# Mutations at the interface of a minibinder and thymidine kinase

The target is thymidine kinase: MTKNNLINPGVLEVICGPMFSGKTFELIHRVEKLKYLEGSKYLFFKPARDTRTKKVKTRFNGIEAGCISVKKADEILDNIDGCDLIAIDETQFFQKNIVEVIEKLLKSDINVIVAGLDLDYRGEPFGVMSNLLAMADHVEKLFATCFHPRCNRKATRTQRLINNKPAHYNDPIFIVEGSGKEIYEARCIRHHIVPGKY

The starting minibinder is: MSIYEQMREFVERGRKNADEEAAQRMRRELRRALESARDEAERFVLEDFLYFVETFIYFLRNDGFLIDSEEMRQAFEHFERLVARRQ

This is the structural model for those sequences.
Amino acid sequence: MTKNNLINPGVLEVICGPMFSGKTFELIHRVEKLKYLEGSKYLFFKPARDTRTKKVKTRFNGIEAGCISVKKADEILDNIDGCDLIAIDETQFFQKNIVEVIEKLLKSDINVIVAGLDLDYRGEPFGVMSNLLAMADHVEKLFATCFHPRCNRKATRTQRLINNKPAHYNDPIFIVEGSGKEIYEARCIRHHIVPGKY
Amino acid sequence: MSIYEQMREFVERGRKNADEEAAQRMRRELRRALESARDEAERFVLEDFLYFVETFIYFLRNDGFLIDSEEMRQAFEHFERLVARRQ
Repeated sequence: MTKNNLINPGVLEVICGPMFSGKTFELIHRVEKLKYLEGSKYLFFKPARDTRTKKVKTRFNGIEAGCISVKKADEILDNIDGCDLIAIDETQFFQKNIVEVIEKLLKSDINVIVAGLDLDYRGEPFGVMSNLLAMADHVEKLFATCFHPRCNRKATRTQRLINNKPAHYNDPIFIVEGSGKEIYEARCIRHHIVPGKY
Repeated sequence: MSIYEQMREFVERGRKNADEEAAQRMRRELRRALESARDEAERFVLEDFLYFVETFIYFLRNDGFLIDSEEMRQAFEHFERLVARRQ
């Protein structure tokens, strides 16, 4: 996929799936394959959050790709001179203007690969990911292994637990760092539980 | 030793104590187990873990600072919990 896009550029690829499905690792692997196509230039981006973000470095002949943390999607456009590929991780956390930014990149013959959670912990579309899935030329849905005891089914959902119980549909949506109160697991559809959703 | 016991020993080492030799052994044992696995759900579990191990080997060889990343920490924690529920 990625190699062919260098011939016919302006392609959007989406890697999605639940937490623990290996989206970030898959994103890195796809971009790293470009090191066998000398002269290709790429950059990694992710949204800035309250947590610290370290650069993701790759080794190429004289070119190092880092993961650039940006507060706003428009900042991606500030760094793209000469890029063949833009990789974006944690894309579900951008505001909707990331859609316009990506369209500008594609129209400039820059390939884009995004990774993100397709569904939130309630099983609803996660922010802009539904729009990006509709725009994508290629989609890969990754799976995790269901965390339910002795269930080996493919997990397609992110299960939120608050005090070891399934989070209710209407529980507040916010991230609490350092607390042992909130846990996430990968679950198949059979074992994904969202009280109050229906 | 079952494949699941070997998987447990690997993840219990943690990302800082699992070296490439341990990871290469784990990869070989997973590939061997996959040759004989017939159940599709079991195959997926083994393939999921194999991908994780191969990613770990790749980062050890190429981008060692990614071993300390939050993503790698979460992966070890996830697979440790997953394997524990299968013992």

Every structure and outcome described here is a computed prediction, and none rests on measurement.

## Tyr51→Ile/Glu71→Asp/Arg81→Pro

Tyr51→Ile/Glu71→Asp/Arg81→Pro ranks far worse than its parent, the starting design. In the parent binder, Tyr51 hydrogen-bonds to target Glu26, Glu71 lies against target Thr24 and Phe25, and Arg81 forms a salt bridge with target Glu185. The candidate cannot be placed reliably on the target. Proline may disrupt helix 4, but its effect is not isolated.

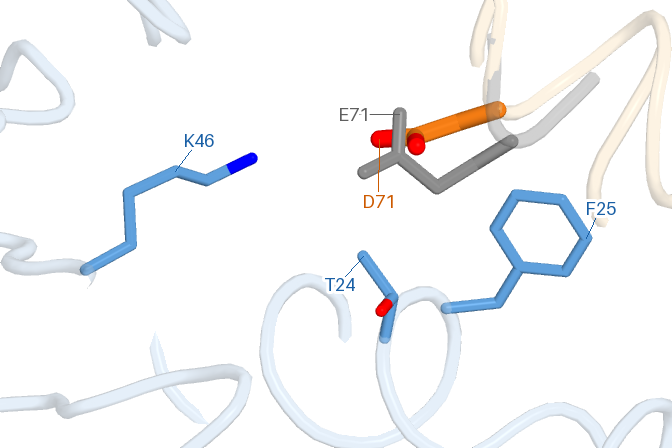
Glu71→Asp, overlaid on the parent's pose near target Thr24, Phe25 and Lys46, with the old side chain gray, the new one orange and target residues blue. Only one of the repeated predictions is pictured each time, with dashes for its possible hydrogen bonds; the text counts only contacts that most of the models share.

## Asp48→Asn/His78→Tyr

Asp48→Asn/His78→Tyr comes out far behind in the prediction. Binder residue 48, in helix 3, keeps its hydrogen bond to the side chain of target Thr145 but loses the backbone one. In helix 4, Tyr78 retains target Phe20 and adds Phe147 and the Thr145 backbone. The binder also shifts away from target Phe25, His29 and Asn152 at several points, which may outweigh that gain.

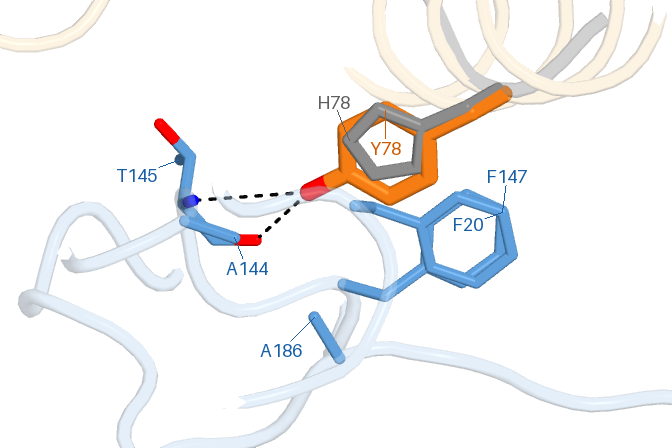
His78→Tyr beside target Phe20, Thr145 and Phe147.

## Phe65→Met/Arg86→Lys

With Phe65→Met/Arg86→Lys, the modelled interaction gets stronger, and this candidate becomes the parent. At the end of binder helix 4, Arg86 hydrogen-bonds to target Asn152 and the backbone of Cys146 and Cys151. Lysine exchanges Asn152 for the His148 backbone, plausibly because its compact ammonium group fits among the loop's carbonyls. In the binder's own loop, Met65 gives up phenylalanine's contacts with target Val56 and Lys57. Either mutation could contribute.

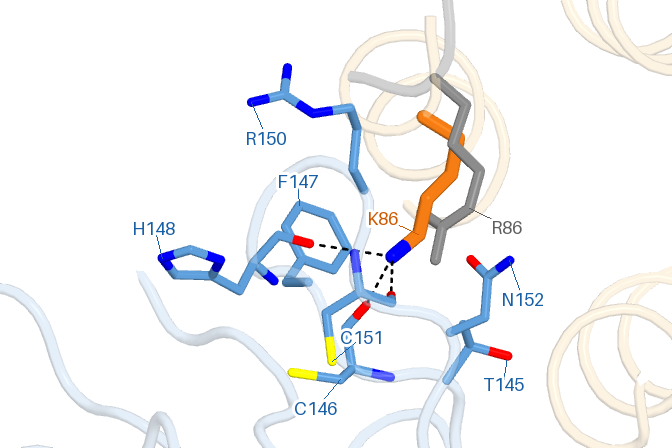
Arg86→Lys at target Cys146, His148 and Cys151.

## Phe44→Leu/His78→Tyr

The calculation disfavors Phe44→Leu/His78→Tyr. In binder helix 3, Leu44 keeps target Thr145 and Lys154 but trades Phe143 and Ala144 for Asn152. Binder Tyr78 again reaches target Phe147 and Thr145, while binder Thr55 loses its hydrogen bond to target His29. The cost may lie in how helix 3 is seated.

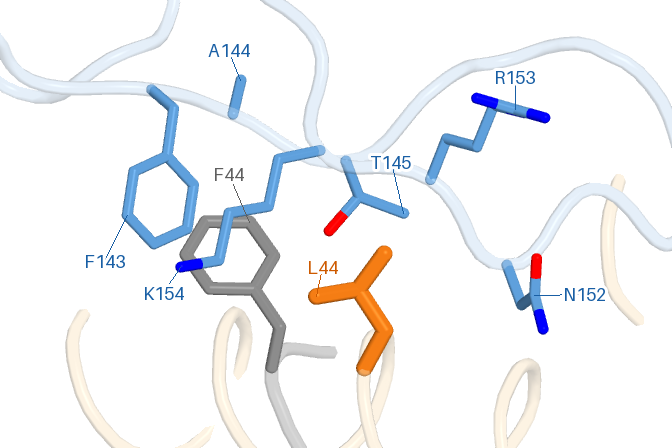
Phe44→Leu among target Phe143, Ala144, Asn152 and Lys154.

## Ala41→Gly/Ile67→Val/His78→Tyr

Ala41→Gly/Ile67→Val/His78→Tyr ranks better and is carried forward. Binder Tyr78 spans target Phe20 and Phe147 and hydrogen-bonds to the Thr145 backbone, whereas histidine meets only Phe20. Gly41 in helix 3 largely withdraws from target Asn152, and binder loop residue 67 has no lasting contact before or after. Tyrosine seems suited to this aromatic patch, but it also appears in two losing candidates, so the accompanying mutations matter.

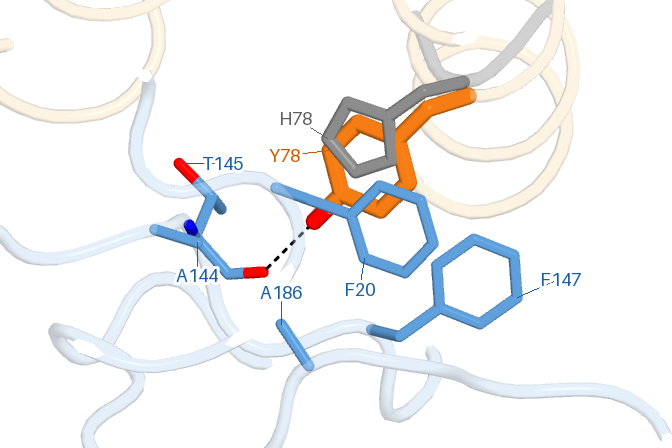
His78→Tyr with target Phe20, Thr145, Phe147 and Ala186.

## Ala18→Pro/Glu42→Arg/Ser69→Ala/Gln87→Met

The modelled interaction gets much weaker with Ala18→Pro/Glu42→Arg/Ser69→Ala/Gln87→Met. Local contacts explain little: binder positions 18 and 87 stay off the target, 42 still grazes target Asn152, and 69 loses a faint contact with target Ile63. The binder moves, however, and its Phe59 leaves target Phe25 and Ile28, suggesting an indirect effect.

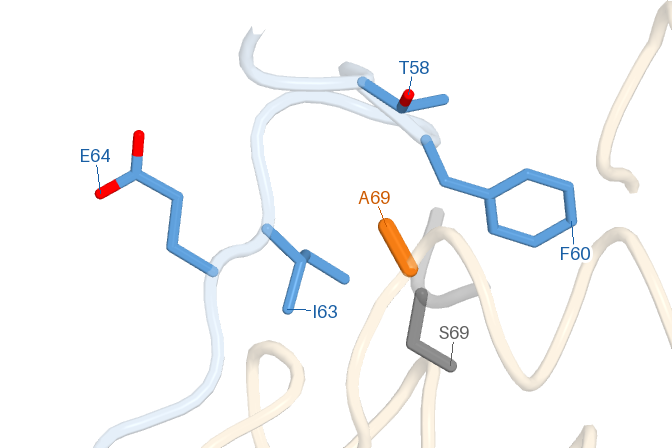
Ser69→Ala near target Phe60, Ile63 and Glu64.

## Phe44→Leu/Val45→Leu/Asp48→Asn/Thr55→Leu

Phe44→Leu/Val45→Leu/Asp48→Asn/Thr55→Leu comes out ahead in the prediction and becomes the parent. All four lie in helix 3, and the binder settles into a new position. Asn48 keeps aspartate's bond to target Thr145 and adds bonds to the Phe143 and Thr145 backbone, as an amide that both donates and accepts can.

Binder Leu44 holds target Phe143, Ala144 and Lys154, while residue 45 leaves target Asn152 and bonds through its backbone to Thr145. Binder Leu55 gives up target His29 and rests against Thr24 and Phe25. Leu44 and Asn48 both occur in earlier losing candidates, so the set probably works together.

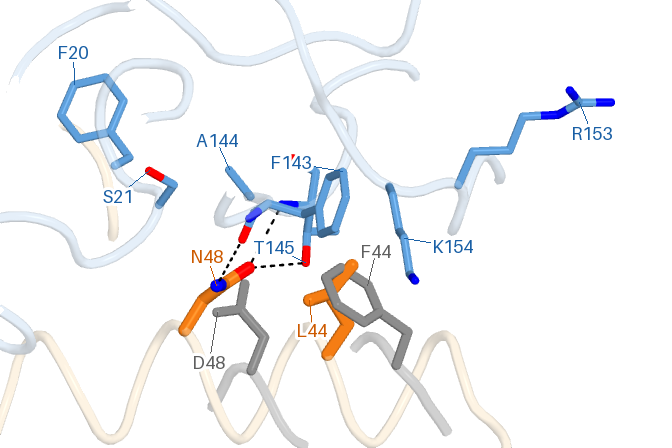
Phe44→Leu/Asp48→Asn along target Phe143, Ala144, Thr145 and Lys154.

## Gly41→Phe/Met65→Phe/Arg81→Asp

Gly41→Phe/Met65→Phe/Arg81→Asp ranks about level, and the parent stays. Binder Phe41 gains fuller contact with target Asn152. Binder Met65, now against target Phe44, Ala65 and Gly66, gives way to a ring that exchanges Phe44 for Thr58 and Cys67. Binder Asp81 forfeits the salt bridge to target Glu185. Gains and losses may cancel.

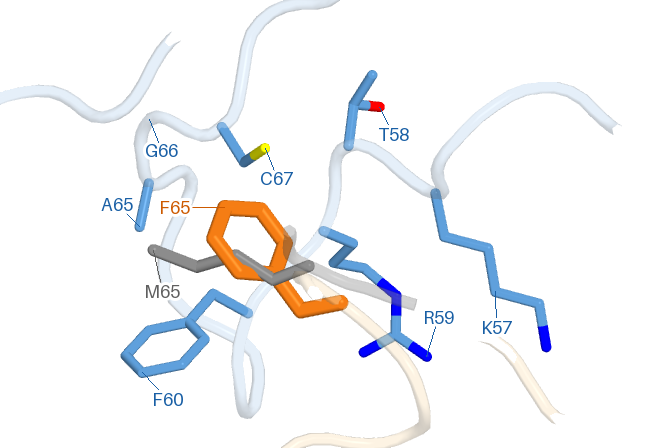
Met65→Phe against target Thr58, Ala65, Gly66 and Cys67.

## Tyr51→Glu/Met65→Tyr/Tyr78→His/Lys86→Arg

Tyr51→Glu/Met65→Tyr/Tyr78→His/Lys86→Arg is disfavored by the calculation. Each binder position loses something: Glu51 leaves target Gly22, Tyr65 finds no steady partner, His78 keeps only target Phe20, and Arg86 misses the backbone of target His148. The penalty may be spread across these sites.

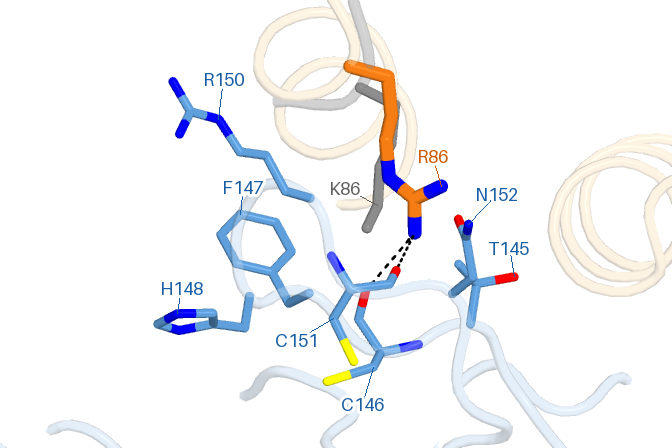
Lys86→Arg beside target Cys146, His148 and Cys151.

## Leu44→Asn/Lys86→Val

With Leu44→Asn/Lys86→Val, the candidate ranks worse. As the binder shifts, its Asn44 leaves target Phe143 and Ala144 to bond with the Asn152 and Arg153 backbone. Binder Val86 has no side-chain donor and merely brushes target Asn152. The new hydrogen bonds apparently do not repay the loss of lysine's bonds and leucine's nonpolar contacts.

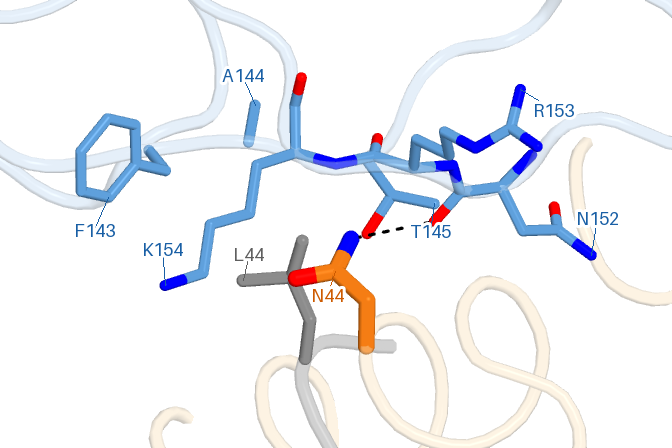
Leu44→Asn near target Phe143, Asn152, Arg153 and Lys154.

## Asn48→Ile/Arg81→Thr

Asn48→Ile/Arg81→Thr falls far behind in the prediction, and no dependable binding arrangement emerges. Isoleucine cannot reproduce the amide's hydrogen bonds to target Phe143 and Thr145, and threonine has no charge to pair with target Glu185. Either loss, or both, could be responsible.

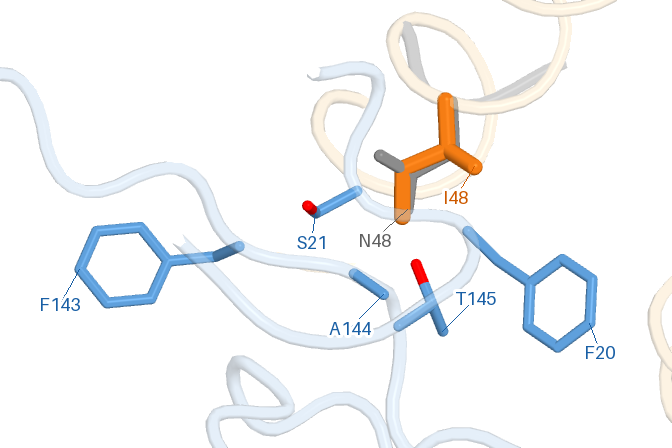
Asn48→Ile, overlaid on the parent's pose by target Phe143, Ala144 and Thr145.

## Asn62→His/Lys86→Glu

The calculation strongly disfavors Asn62→His/Lys86→Glu. His62, at the end of binder helix 3, gains only a glancing contact with target Tyr36. Binder Glu86 loses the bonds to target Cys146, His148 and Cys151, whose carbonyls probably repel a carboxylate. The binder shifts and its Arg85 bonds to target Cys146 and Asn152, evidently without making up the difference.

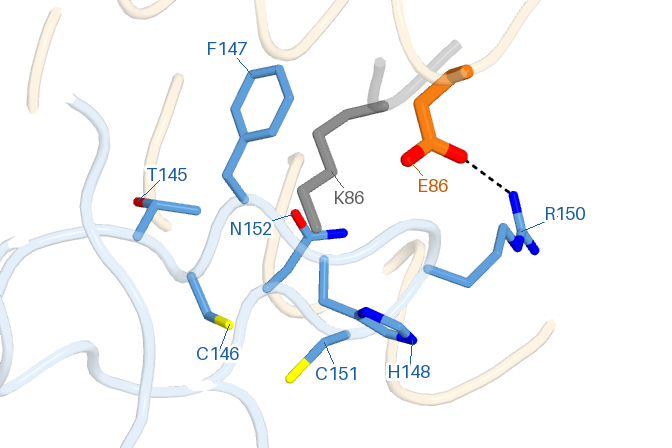
Lys86→Glu near target Cys146, His148, Cys151 and Asn152.

## Glu54→Met/Leu66→Phe

Glu54→Met/Leu66→Phe leaves the modelled interaction essentially unchanged and is not kept. Either side chain at binder position 54 lies against target Phe25. In the binder loop, Phe66 retains target Phe44 and gains Cys67, but loses Ile28 and a backbone hydrogen bond to Lys46, seemingly an even trade.

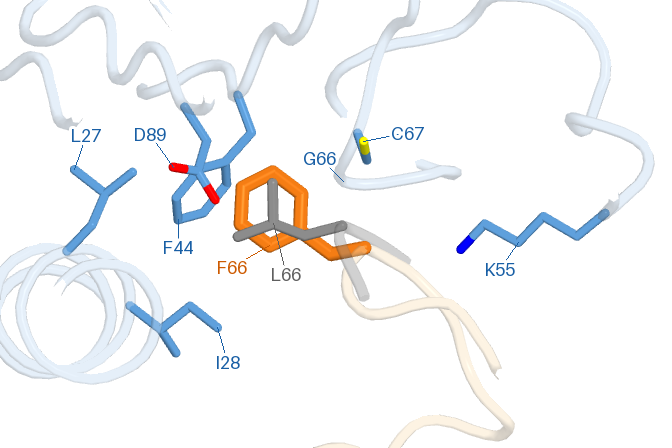
Leu66→Phe among target Ile28, Phe44 and Cys67.

## Leu44→Val/Leu66→Trp

Leu44→Val/Leu66→Trp ranks much worse. The shorter binder Val44 loses target Phe143 and Ala144, while Trp66 keeps only target Ile28. The binder moves, breaking the bond from its Leu45 backbone to target Thr145. Too little reach at one site and too much bulk at the other are both plausible causes.

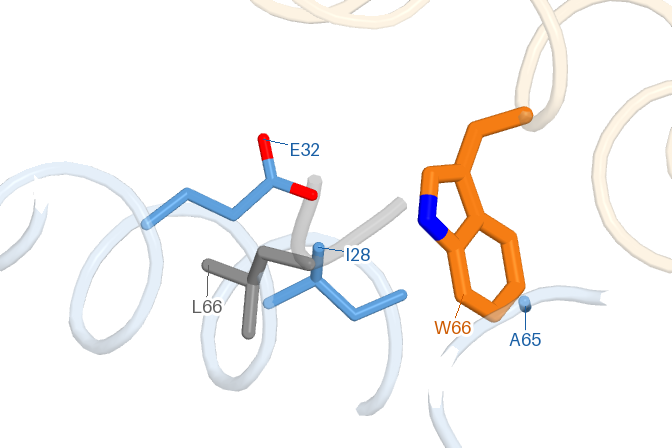
Leu66→Trp near target Ile28, Glu32 and Ala65, with the parent overlaid on the new pose.

## Leu45→Glu/Lys86→Phe

After Leu45→Glu/Lys86→Phe, the modelled interaction is far weaker. Binder Glu45 preserves the backbone bond to target Thr145, but Phe86 makes no lasting contact in place of lysine's hydrogen bonds. That loss is the likelier cause, although the new charge at 45 may also count.

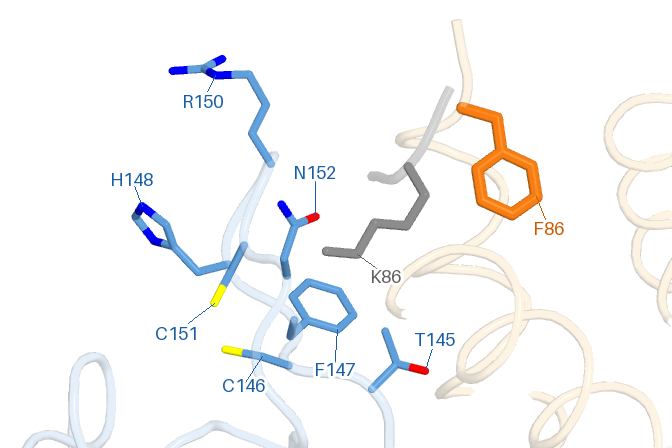
Lys86→Phe by target Cys146, His148 and Cys151.

## Tyr51→Ala/Asp68→Ser

Tyr51→Ala/Asp68→Ser is favored by the calculation and is kept. Binder Ala51 only skims target Gly22 and Phe25, where tyrosine makes fuller contact, and binder loop residue 68 has no steady partner in either form. The contacts do not explain the gain.

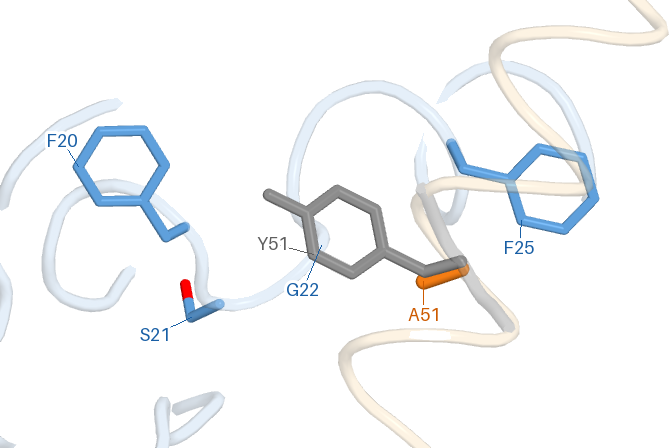
Tyr51→Ala beside target Gly22 and Phe25.

## The resulting design

This last candidate is the best overall and ranks far better than the start, with a confidently predicted interface. It carries Ala41→Gly/Phe44→Leu/Val45→Leu/Asp48→Asn/Tyr51→Ala/Thr55→Leu/Phe65→Met/Ile67→Val/Asp68→Ser/His78→Tyr/Arg86→Lys.

Its sequence is: MSIYEQMREFVERGRKNADEEAAQRMRRELRRALESARDEGERLLLENFLAFVELFIYFLRNDGMLVSSEEMRQAFEYFERLVARKQ

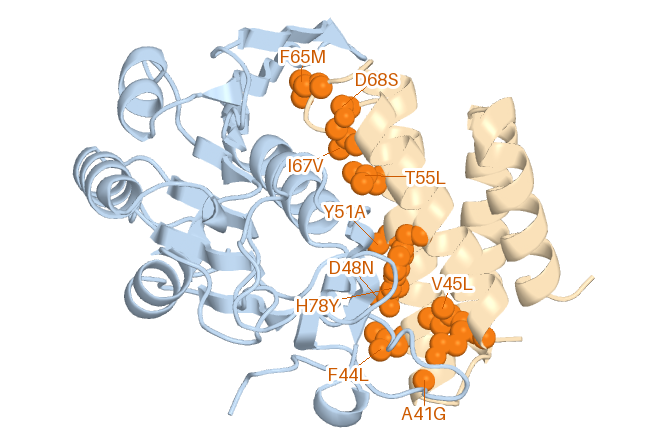
The final complex, with the target pale blue, the binder pale orange and side chains that differ from the start as orange spheres.

## What the target asks of a binder

The predictions favor hydrogen bonds to exposed target backbone: an amide at binder position 48 for target Phe143 and Thr145, and lysine at 86 for target Cys146, His148 and Cys151. Nearby, they favor leucines at binder 44 and 45, tyrosine at 78 across target Phe20 and Phe147, and arginine at 81 opposite target Glu185.

The rest of the modelled interface is largely nonpolar. Binder Leu55 and Tyr58 cover target Phe25 and Ile28, while binder Met65 and Leu66 meet target Phe44 and Cys67. Binder position 51 can be small.

Because every candidate combines mutations, these preferences are inferences that depend on context. The predictions argue against nonpolar or acidic residues at binder 86, isoleucine at 48, valine or asparagine at 44, tryptophan at 66, and proline at 81.